Antibody Fv design against a MerR family transcriptional regulator

Target, a MerR family transcriptional regulator from Betaproteobacteria: MSTLIVEEEIQLTLVELCQACNAPAEYVSAWVYEGVLTPSGQTPEDWRFSGESLRRAQQARWLARDMEVNAQGVGIVLDLLDEIAALQSRLQRAGLR

Starting Fv: VH: EVQLVESGGGLVQPGGSLRLSCAASGFDLSTYFMHWVRQAPGKGLEWVASIYAKNNVKSYADSVKGRFTISADTSKNTAYLQMNSLRAEDTAVYYCARLSGFDPSYWGQGTLVTVSS VL: DIQMTQSPSSLSASVGDRVTITCRASQSISDFLAWYQQKPGKAPKLLIYSADSLASGVPSRFSGSRSGTDFTLTISSLQPEDFATYYCQQYLSLPLTFGQGTKVEIK

Modelled complex:
Amino acid sequence: MSTLIVEEEIQLTLVELCQACNAPAEYVSAWVYEGVLTPSGQTPEDWRFSGESLRRAQQARWLARDMEVNAQGVGIVLDLLDEIAALQSRLQRAGLR
Amino acid sequence: EVQLVESGGGLVQPGGSLRLSCAASGFDLSTYFMHWVRQAPGKGLEWVASIYAKNNVKSYADSVKGRFTISADTSKNTAYLQMNSLRAEDTAVYYCARLSGFDPSYWGQGTLVTVSS
Amino acid sequence: DIQMTQSPSSLSASVGDRVTITCRASQSISDFLAWYQQKPGKAPKLLIYSADSLASGVPSRFSGSRSGTDFTLTISSLQPEDFATYYCQQYLSLPLTFGQGTKVEIK
Repeated sequence: MSTLIVEEEIQLTLVELCQACNAPAEYVSAWVYEGVLTPSGQTPEDWRFSGESLRRAQQARWLARDMEVNAQGVGIVLDLLDEIAALQSRLQRAGLR
Repeated sequence: EVQLVESGGGLVQPGGSLRLSCAASGFDLSTYFMHWVRQAPGKGLEWVASIYAKNNVKSYADSVKGRFTISADTSKNTAYLQMNSLRAEDTAVYYCARLSGFDPSYWGQGTLVTVSS
Repeated sequence: DIQMTQSPSSLSASVGDRVTITCRASQSISDFLAWYQQKPGKAPKLLIYSADSLASGVPSRFSGSRSGTDFTLTISSLQPEDFATYYCQQYLSLPLTFGQGTKVEIK
């Protein structure tokens, strides 16, 4: 309850996001340009990131650092994981275990 | 093996122009930030410019804005630094580098640019 | 812009000595600090990234640490091949900035 509300109200700058997910600005910027993250604002100085972006950036950092996946690949992996979760949810609702 | 090879340095008069090249091998340069860093004789290191070629995103140090242009040709896996209106203070060894914080840094051997009358 | 103030500018030491070089950031850079070694006529070589992580192939006598905005490179027992110039570099954000360097010389 409170965690979800707080995450939706969070508006992090680029520097704040980098610190929170422990990734340098170069990585986070590449994730924005590859569509992994979609902040508000048009330039890096104006970017603002939600709590949802923080969670996604933490996943991206793990893929980039520990699996050595480049920013394009991070986007593909995270999109596929989202699709798998969506499909699993639909199967559960349809009673197809 | 990751390699970066700079070329195009030389002697040029003030107000002149040079184009530096950085040929990359062992990786696709278009999916990394590529940097130019220079070092004046007997001095420290100074960042000059960066490019993320896939999205054509460029940044410049204040000291070179308006005079230098970074670019890349992804079909040749090569980055470029077009240097115009050169000044004596631009005299330096110019390094091409991939300075990602998670991966090992990769630097080329450097190419010397001398701006002198 | 984030300024990196490195000290000392030079030092003299003997083989086997413990050497300590410090670098201070003008504002918080978290752990986004690298240390490089540079020998004359050569490109910089990465020693430490993320303030305290040893780069691949770098001997364990090199170590890094952080206290707030103060960063330290330590060489626990100096070897003949360690006589070089050392630079710190922040990579939190552009412009990337370097310390002015520390030359380590034979005593």

The site was mostly helical and centred on the target's stretch from Asn22 to Glu34, where two acidic residues, Glu26 and Glu34, lay among the packing surfaces of Pro24, Tyr27, Ala30 and Tyr33. All structures and effects on binding here were computed predictions, not measurements. Residues are numbered sequentially along each chain, not by an antibody scheme.

In the starting design, the first current lead, heavy-chain CDR-H1 and CDR-H2 covered the target helix from Glu26 to Glu34, with heavy-chain His35 hydrogen-bonded to Glu26. Heavy-chain Phe102 in CDR-H3 sat among target Ala23, Pro24, Tyr27, Arg61 and Arg65. The light chain met the loop around target Pro24, and light-chain Leu92 made a backbone-to-backbone hydrogen bond with target Ala25.

Trial 1 combined heavy-chain Tyr52→Gln and Gly101→His. Per the model, the pair probably impaired recognition of the target severely. Tyr52 in CDR-H2 had rested against target Ala30 and Tyr33 and hydrogen-bonded to Glu34, while Gly101 in CDR-H3 had only grazed target Tyr27. The variant could not be placed reliably on the target. Glutamine lacks tyrosine's flat ring, and histidine needs room and backbone geometry that glycine does not, so either mutation could have been responsible.

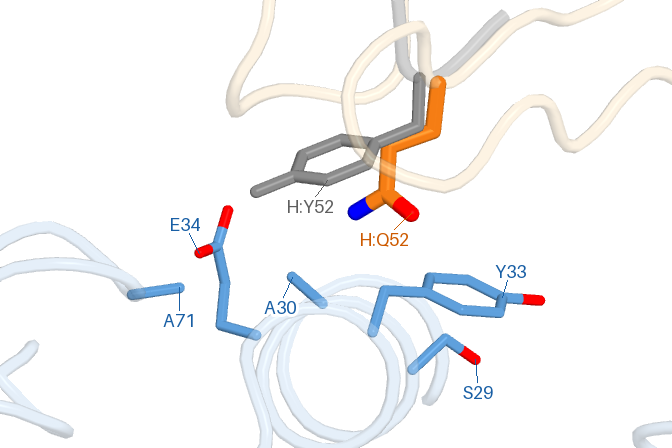
Heavy-chain Tyr52→Gln, overlaid on the earlier design's pose near target Ala30, Tyr33 and Glu34, with the old side chain gray, the new one orange and target residues blue. The close-ups each come from a single predicted structure, whose polar contacts are dashed; the description keeps to bonds found in a majority of the models.

Trial 2 paired light-chain Phe32→Tyr and Ser93→Leu. The variant's predicted interaction lost strength against the current lead. In CDR-L1, Tyr32 kept the phenylalanine's contacts with target Asn22, Ala23 and Pro24 and added hydrogen bonds to the backbone of Cys18 and Ala23. In CDR-L3, Ser93 had brushed target Ala25, whereas Leu93 lay against Val15. These added contacts did not explain the loss. Burying a hydroxyl can cost more than its hydrogen bonds return, but the effects of the two mutations were not separated.

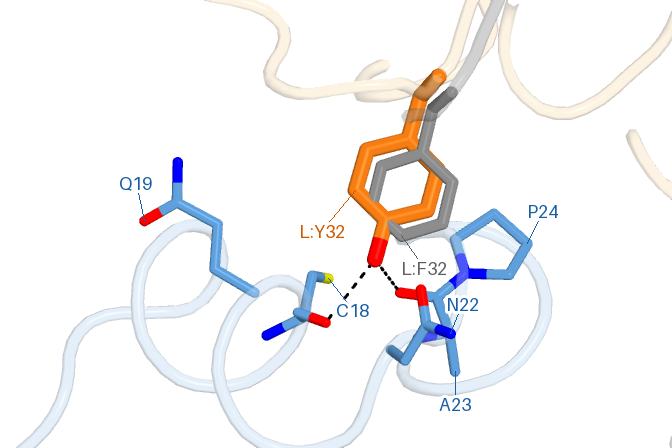
Light-chain Phe32→Tyr with target Cys18, Asn22, Ala23 and Pro24.

In trial 3, light-chain Asp31→Asn had no appreciable effect on predicted binding. The CDR-L1 aspartate had made no consistent contact, and the asparagine only skimmed target Asn22. The charge at this peripheral position seemed to matter little, and the mutation was not kept.

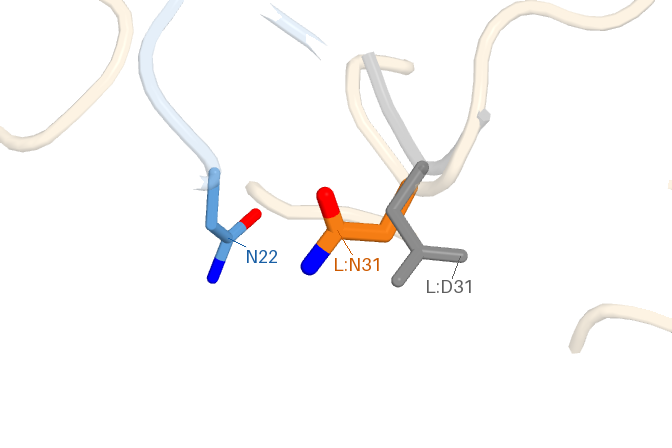
Light-chain Asp31→Asn beside target Asn22.

Trial 4 introduced light-chain Ser53→Phe and Tyr91→Thr. On this prediction, the pair would make binding weaker. Position 53 in CDR-L2 had no lasting contact with the target as either residue. Tyr91 in CDR-L3 had leaned on target Pro24, which threonine scarcely reached. Aromatic rings pack well against proline, so losing this one was the likelier cause, though it was not tested alone.

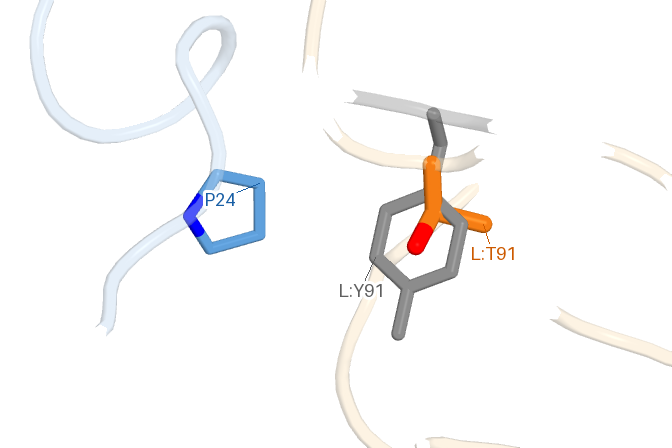
Light-chain Tyr91→Thr beside target Pro24.

Trial 5 made heavy-chain Phe33→Trp, which, per the model, probably left recognition of the target intact. Phe33 in CDR-H1 had spanned target Glu26, Ser29, Ala30 and Tyr33 along one face of the helix. Tryptophan still lay against Glu26 and hydrogen-bonded to its backbone and to Ser29, but gave up the other packing. The polar gains may have offset that loss, and the current lead kept phenylalanine.

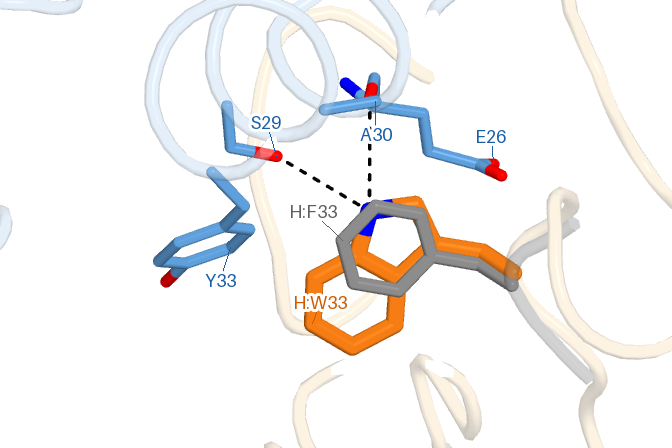
Heavy-chain Phe33→Trp with target Glu26, Ser29, Ala30 and Tyr33.

Trial 6 combined heavy-chain Asn55→Arg and Gly101→Val. The modelled interaction lost strength against the current lead. Asn55 in CDR-H2 had touched target Tyr33 and hydrogen-bonded to its backbone, and Gly101 had sat at the edge of target Tyr27. The variant's placement was too uncertain to read new contacts. As in trial 1, a glycine replacement was involved, hinting that CDR-H3 needed a small or flexible residue there, although the long, charged arginine could also have been at fault.

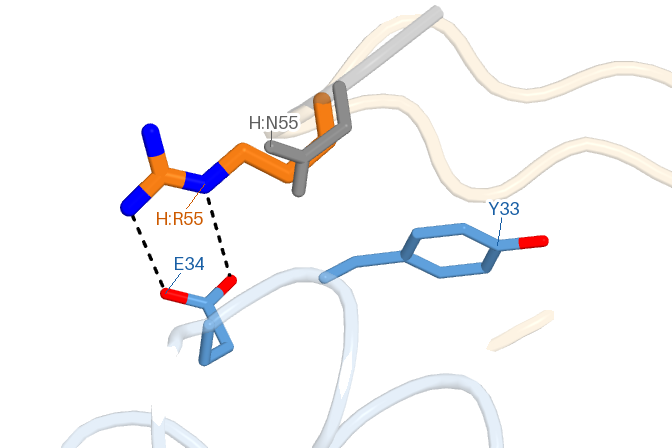
Heavy-chain Asn55→Arg near target Tyr33 and Glu34.

In trial 7, heavy-chain Tyr52→Trp together with Asp103→Tyr weakened predicted binding. Trp52 covered target Ala30, Tyr33 and Glu34 but lacked the tyrosine's hydrogen bond to Glu34. In CDR-H3, Tyr103 settled against target Tyr27, which the aspartate had hardly met. The extra packing may not have repaid the lost hydrogen bond, but neither mutation could be blamed individually.

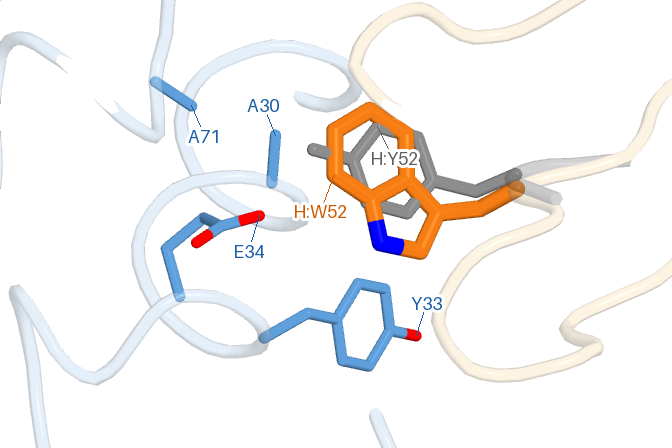
Heavy-chain Tyr52→Trp with target Ala30, Tyr33 and Glu34.

Trial 8 made heavy-chain Asn55→Gln, which on this prediction would leave binding about the same. The longer amide stayed against target Tyr33 but lost the hydrogen bond to its backbone, suggesting that this bond contributed little. The current lead retained asparagine.

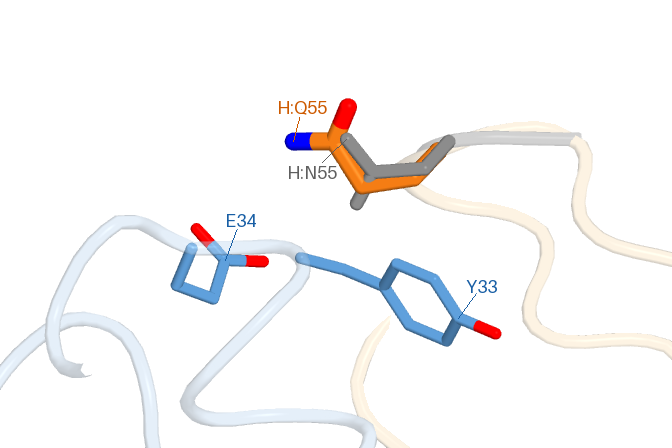
Heavy-chain Asn55→Gln near target Tyr33 and Glu34.

Trial 9 made heavy-chain Ser100→Ala in CDR-H3. Per the model, it probably preserved recognition of the target. Alanine lost the serine's contact with target Tyr27, while the backbone of heavy-chain Asp103 gained a hydrogen bond to that tyrosine. One contact may have stood in for the other, and the mutation was not carried forward.

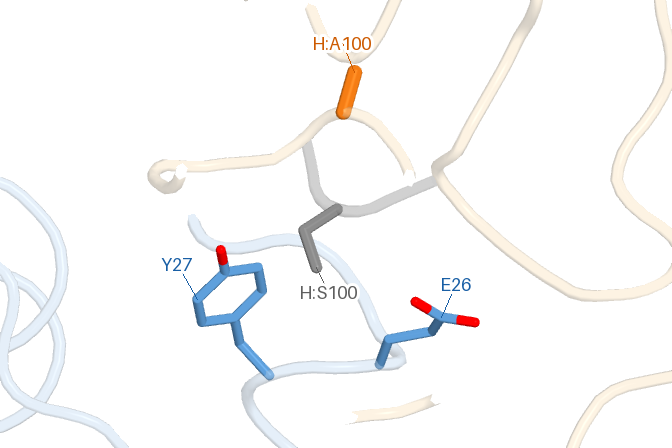
Heavy-chain Ser100→Ala near target Glu26 and Tyr27.

Trial 10 made heavy-chain Ser100→Trp, and the computed interaction lost strength against the current lead. Like serine, tryptophan lay against target Tyr27, but it found no further steady partner despite its size. Since alanine had been tolerated, the position appeared to suit small side chains, with an indole perhaps crowding the loop against the helix.

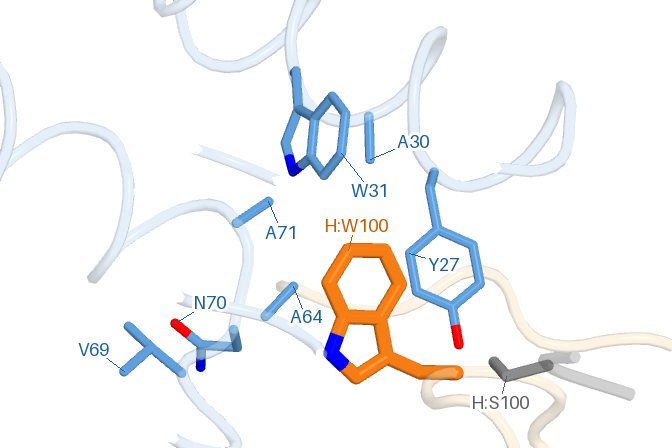
Heavy-chain Ser100→Trp with target Tyr27, Ala30, Trp31 and nearby residues.

In trial 11, heavy-chain Phe33→Gly greatly weakened predicted binding. It removed the ring that had covered target Glu26, Ser29, Ala30 and Tyr33, and no dependable bound arrangement emerged. Glycine presumably left a gap in the middle of the interface and may also have loosened CDR-H1.

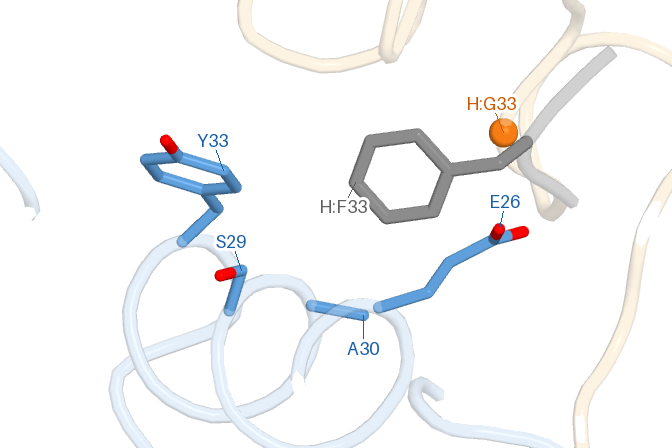
Heavy-chain Phe33→Gly with target Glu26, Ser29, Ala30 and Tyr33.

Trial 12 made heavy-chain Phe33→Leu. On this prediction, binding would be much weaker. Again the complex was too uncertain to show what replaced the ring's contacts along the target helix. With tryptophan tolerated and both glycine and leucine costly, hydrophobicity alone seemed insufficient. The small target residues Ser29 and Ala30 probably left a shallow surface best covered by a broad aromatic ring.

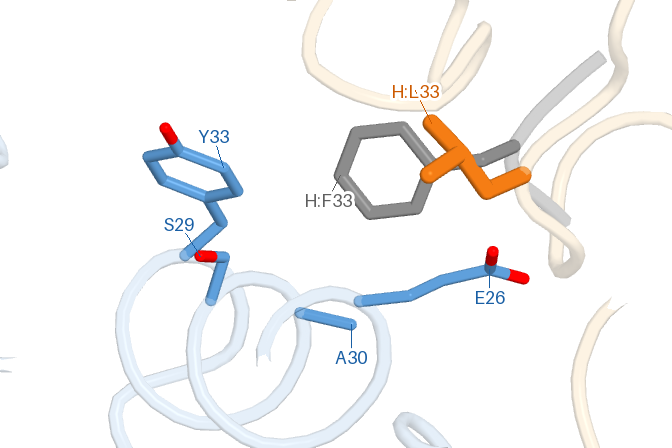
Heavy-chain Phe33→Leu with target Glu26, Ser29, Ala30 and Tyr33.

Trial 13 made heavy-chain Lys54→His in CDR-H2. Per the model, it probably enhanced recognition of the target. Lysine had lain against target Glu34 and formed a salt bridge with it. Histidine hydrogen-bonded to Glu34 instead and also reached target Gln72, with both packing and a hydrogen bond. An exposed salt bridge from a flexible lysine is often worth little, and a compact ring linking two parts of the target may have served better. This variant became the current lead.

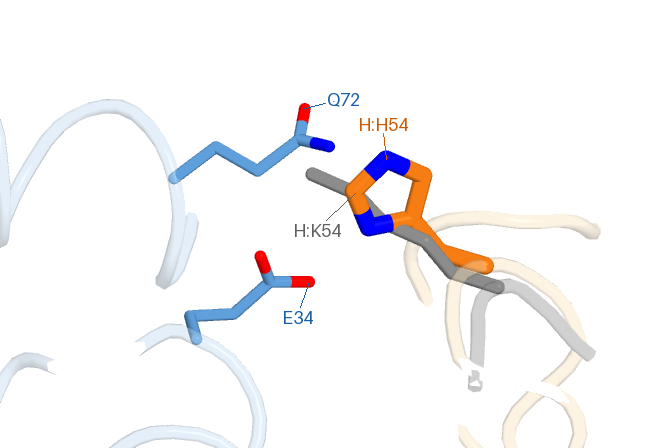
Heavy-chain Lys54→His with target Glu34 and Gln72.

Trial 14 made heavy-chain Phe33→Trp, now alongside His54. The predicted interaction kept about the strength of the current lead. Tryptophan again hydrogen-bonded to target Ser29 and the Glu26 backbone, this time retaining the packing against both Glu26 and Tyr33, though not Ala30. The two aromatic residues still looked roughly interchangeable, and phenylalanine stayed.

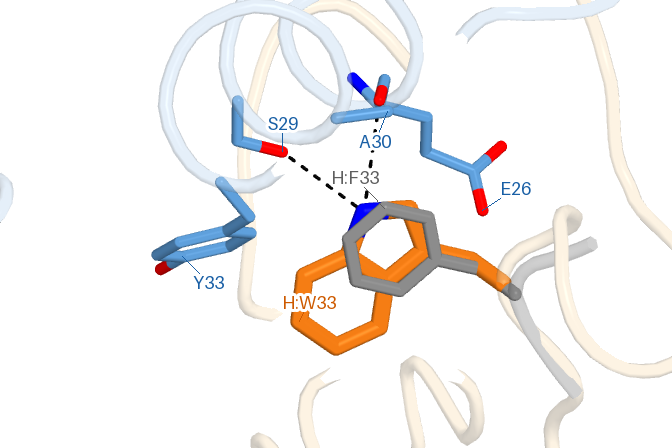
Heavy-chain Phe33→Trp alongside target Glu26, Ser29, Ala30 and Tyr33.

In trial 15, light-chain Ser93→Leu together with Leu96→Tyr, both in CDR-L3, improved predicted binding. Leu93 exchanged the serine's glancing contact with target Ala25 for hydrophobic packing against Val15. Leu96 had made no steady contact, whereas the longer Tyr96 hydrogen-bonded to target Glu26, giving that residue a partner from each chain. Ser93→Leu had also been part of the unfavorable pair in trial 2, so the accompanying mutation appeared to matter, but neither change was isolated here. Both entered the current lead.

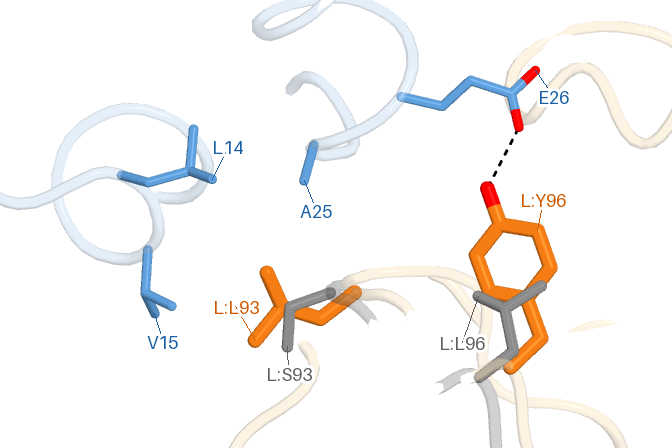
Light-chain Ser93→Leu and Leu96→Tyr with target Leu14, Val15, Ala25 and Glu26.

The best design overall carried heavy-chain Lys54→His and light-chain Ser93→Leu and Leu96→Tyr. It was predicted to bind far better than the start, with moderate confidence in the modelled interface. In that complex, heavy-chain His54 kept its hydrogen bond to target Glu34 but only packed against Gln72, heavy-chain Thr31 touched target Asn70, and light-chain Leu92 also rested against target Cys18.

Final Fv: VH: EVQLVESGGGLVQPGGSLRLSCAASGFDLSTYFMHWVRQAPGKGLEWVASIYAHNNVKSYADSVKGRFTISADTSKNTAYLQMNSLRAEDTAVYYCARLSGFDPSYWGQGTLVTVSS VL: DIQMTQSPSSLSASVGDRVTITCRASQSISDFLAWYQQKPGKAPKLLIYSADSLASGVPSRFSGSRSGTDFTLTISSLQPEDFATYYCQQYLLLPYTFGQGTKVEIK

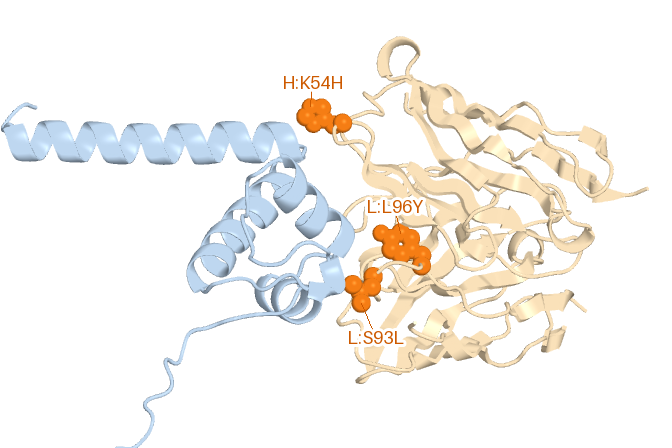
The whole final complex, with the target pale blue, the binder pale orange and the side chains that differ from the start as orange spheres.

For this target, the predictions favored aromatic rings over the central helix and the loop before it. The clearest case was heavy-chain position 33, which accepted phenylalanine or tryptophan. Paired mutations gave weaker support for keeping heavy-chain Tyr52 by target Tyr33 and Glu34, and light-chain Phe32 and Tyr91 around target Pro24. Heavy-chain His35, Val57 and Phe102 and light-chain Leu92 also carried the interface but were never varied.

The target's glutamates appeared well served by hydrogen-bonding rings: heavy-chain Tyr52 and His54 at Glu34, and heavy-chain His35 and light-chain Tyr96 at Glu26, with Tyr96 favored in combination with a hydrophobic light-chain Leu93 on target Val15. The predictions argued against glycine or leucine at heavy-chain position 33, against a bulky residue in place of serine or alanine at heavy-chain position 100 and, less certainly, against replacing heavy-chain Gly101.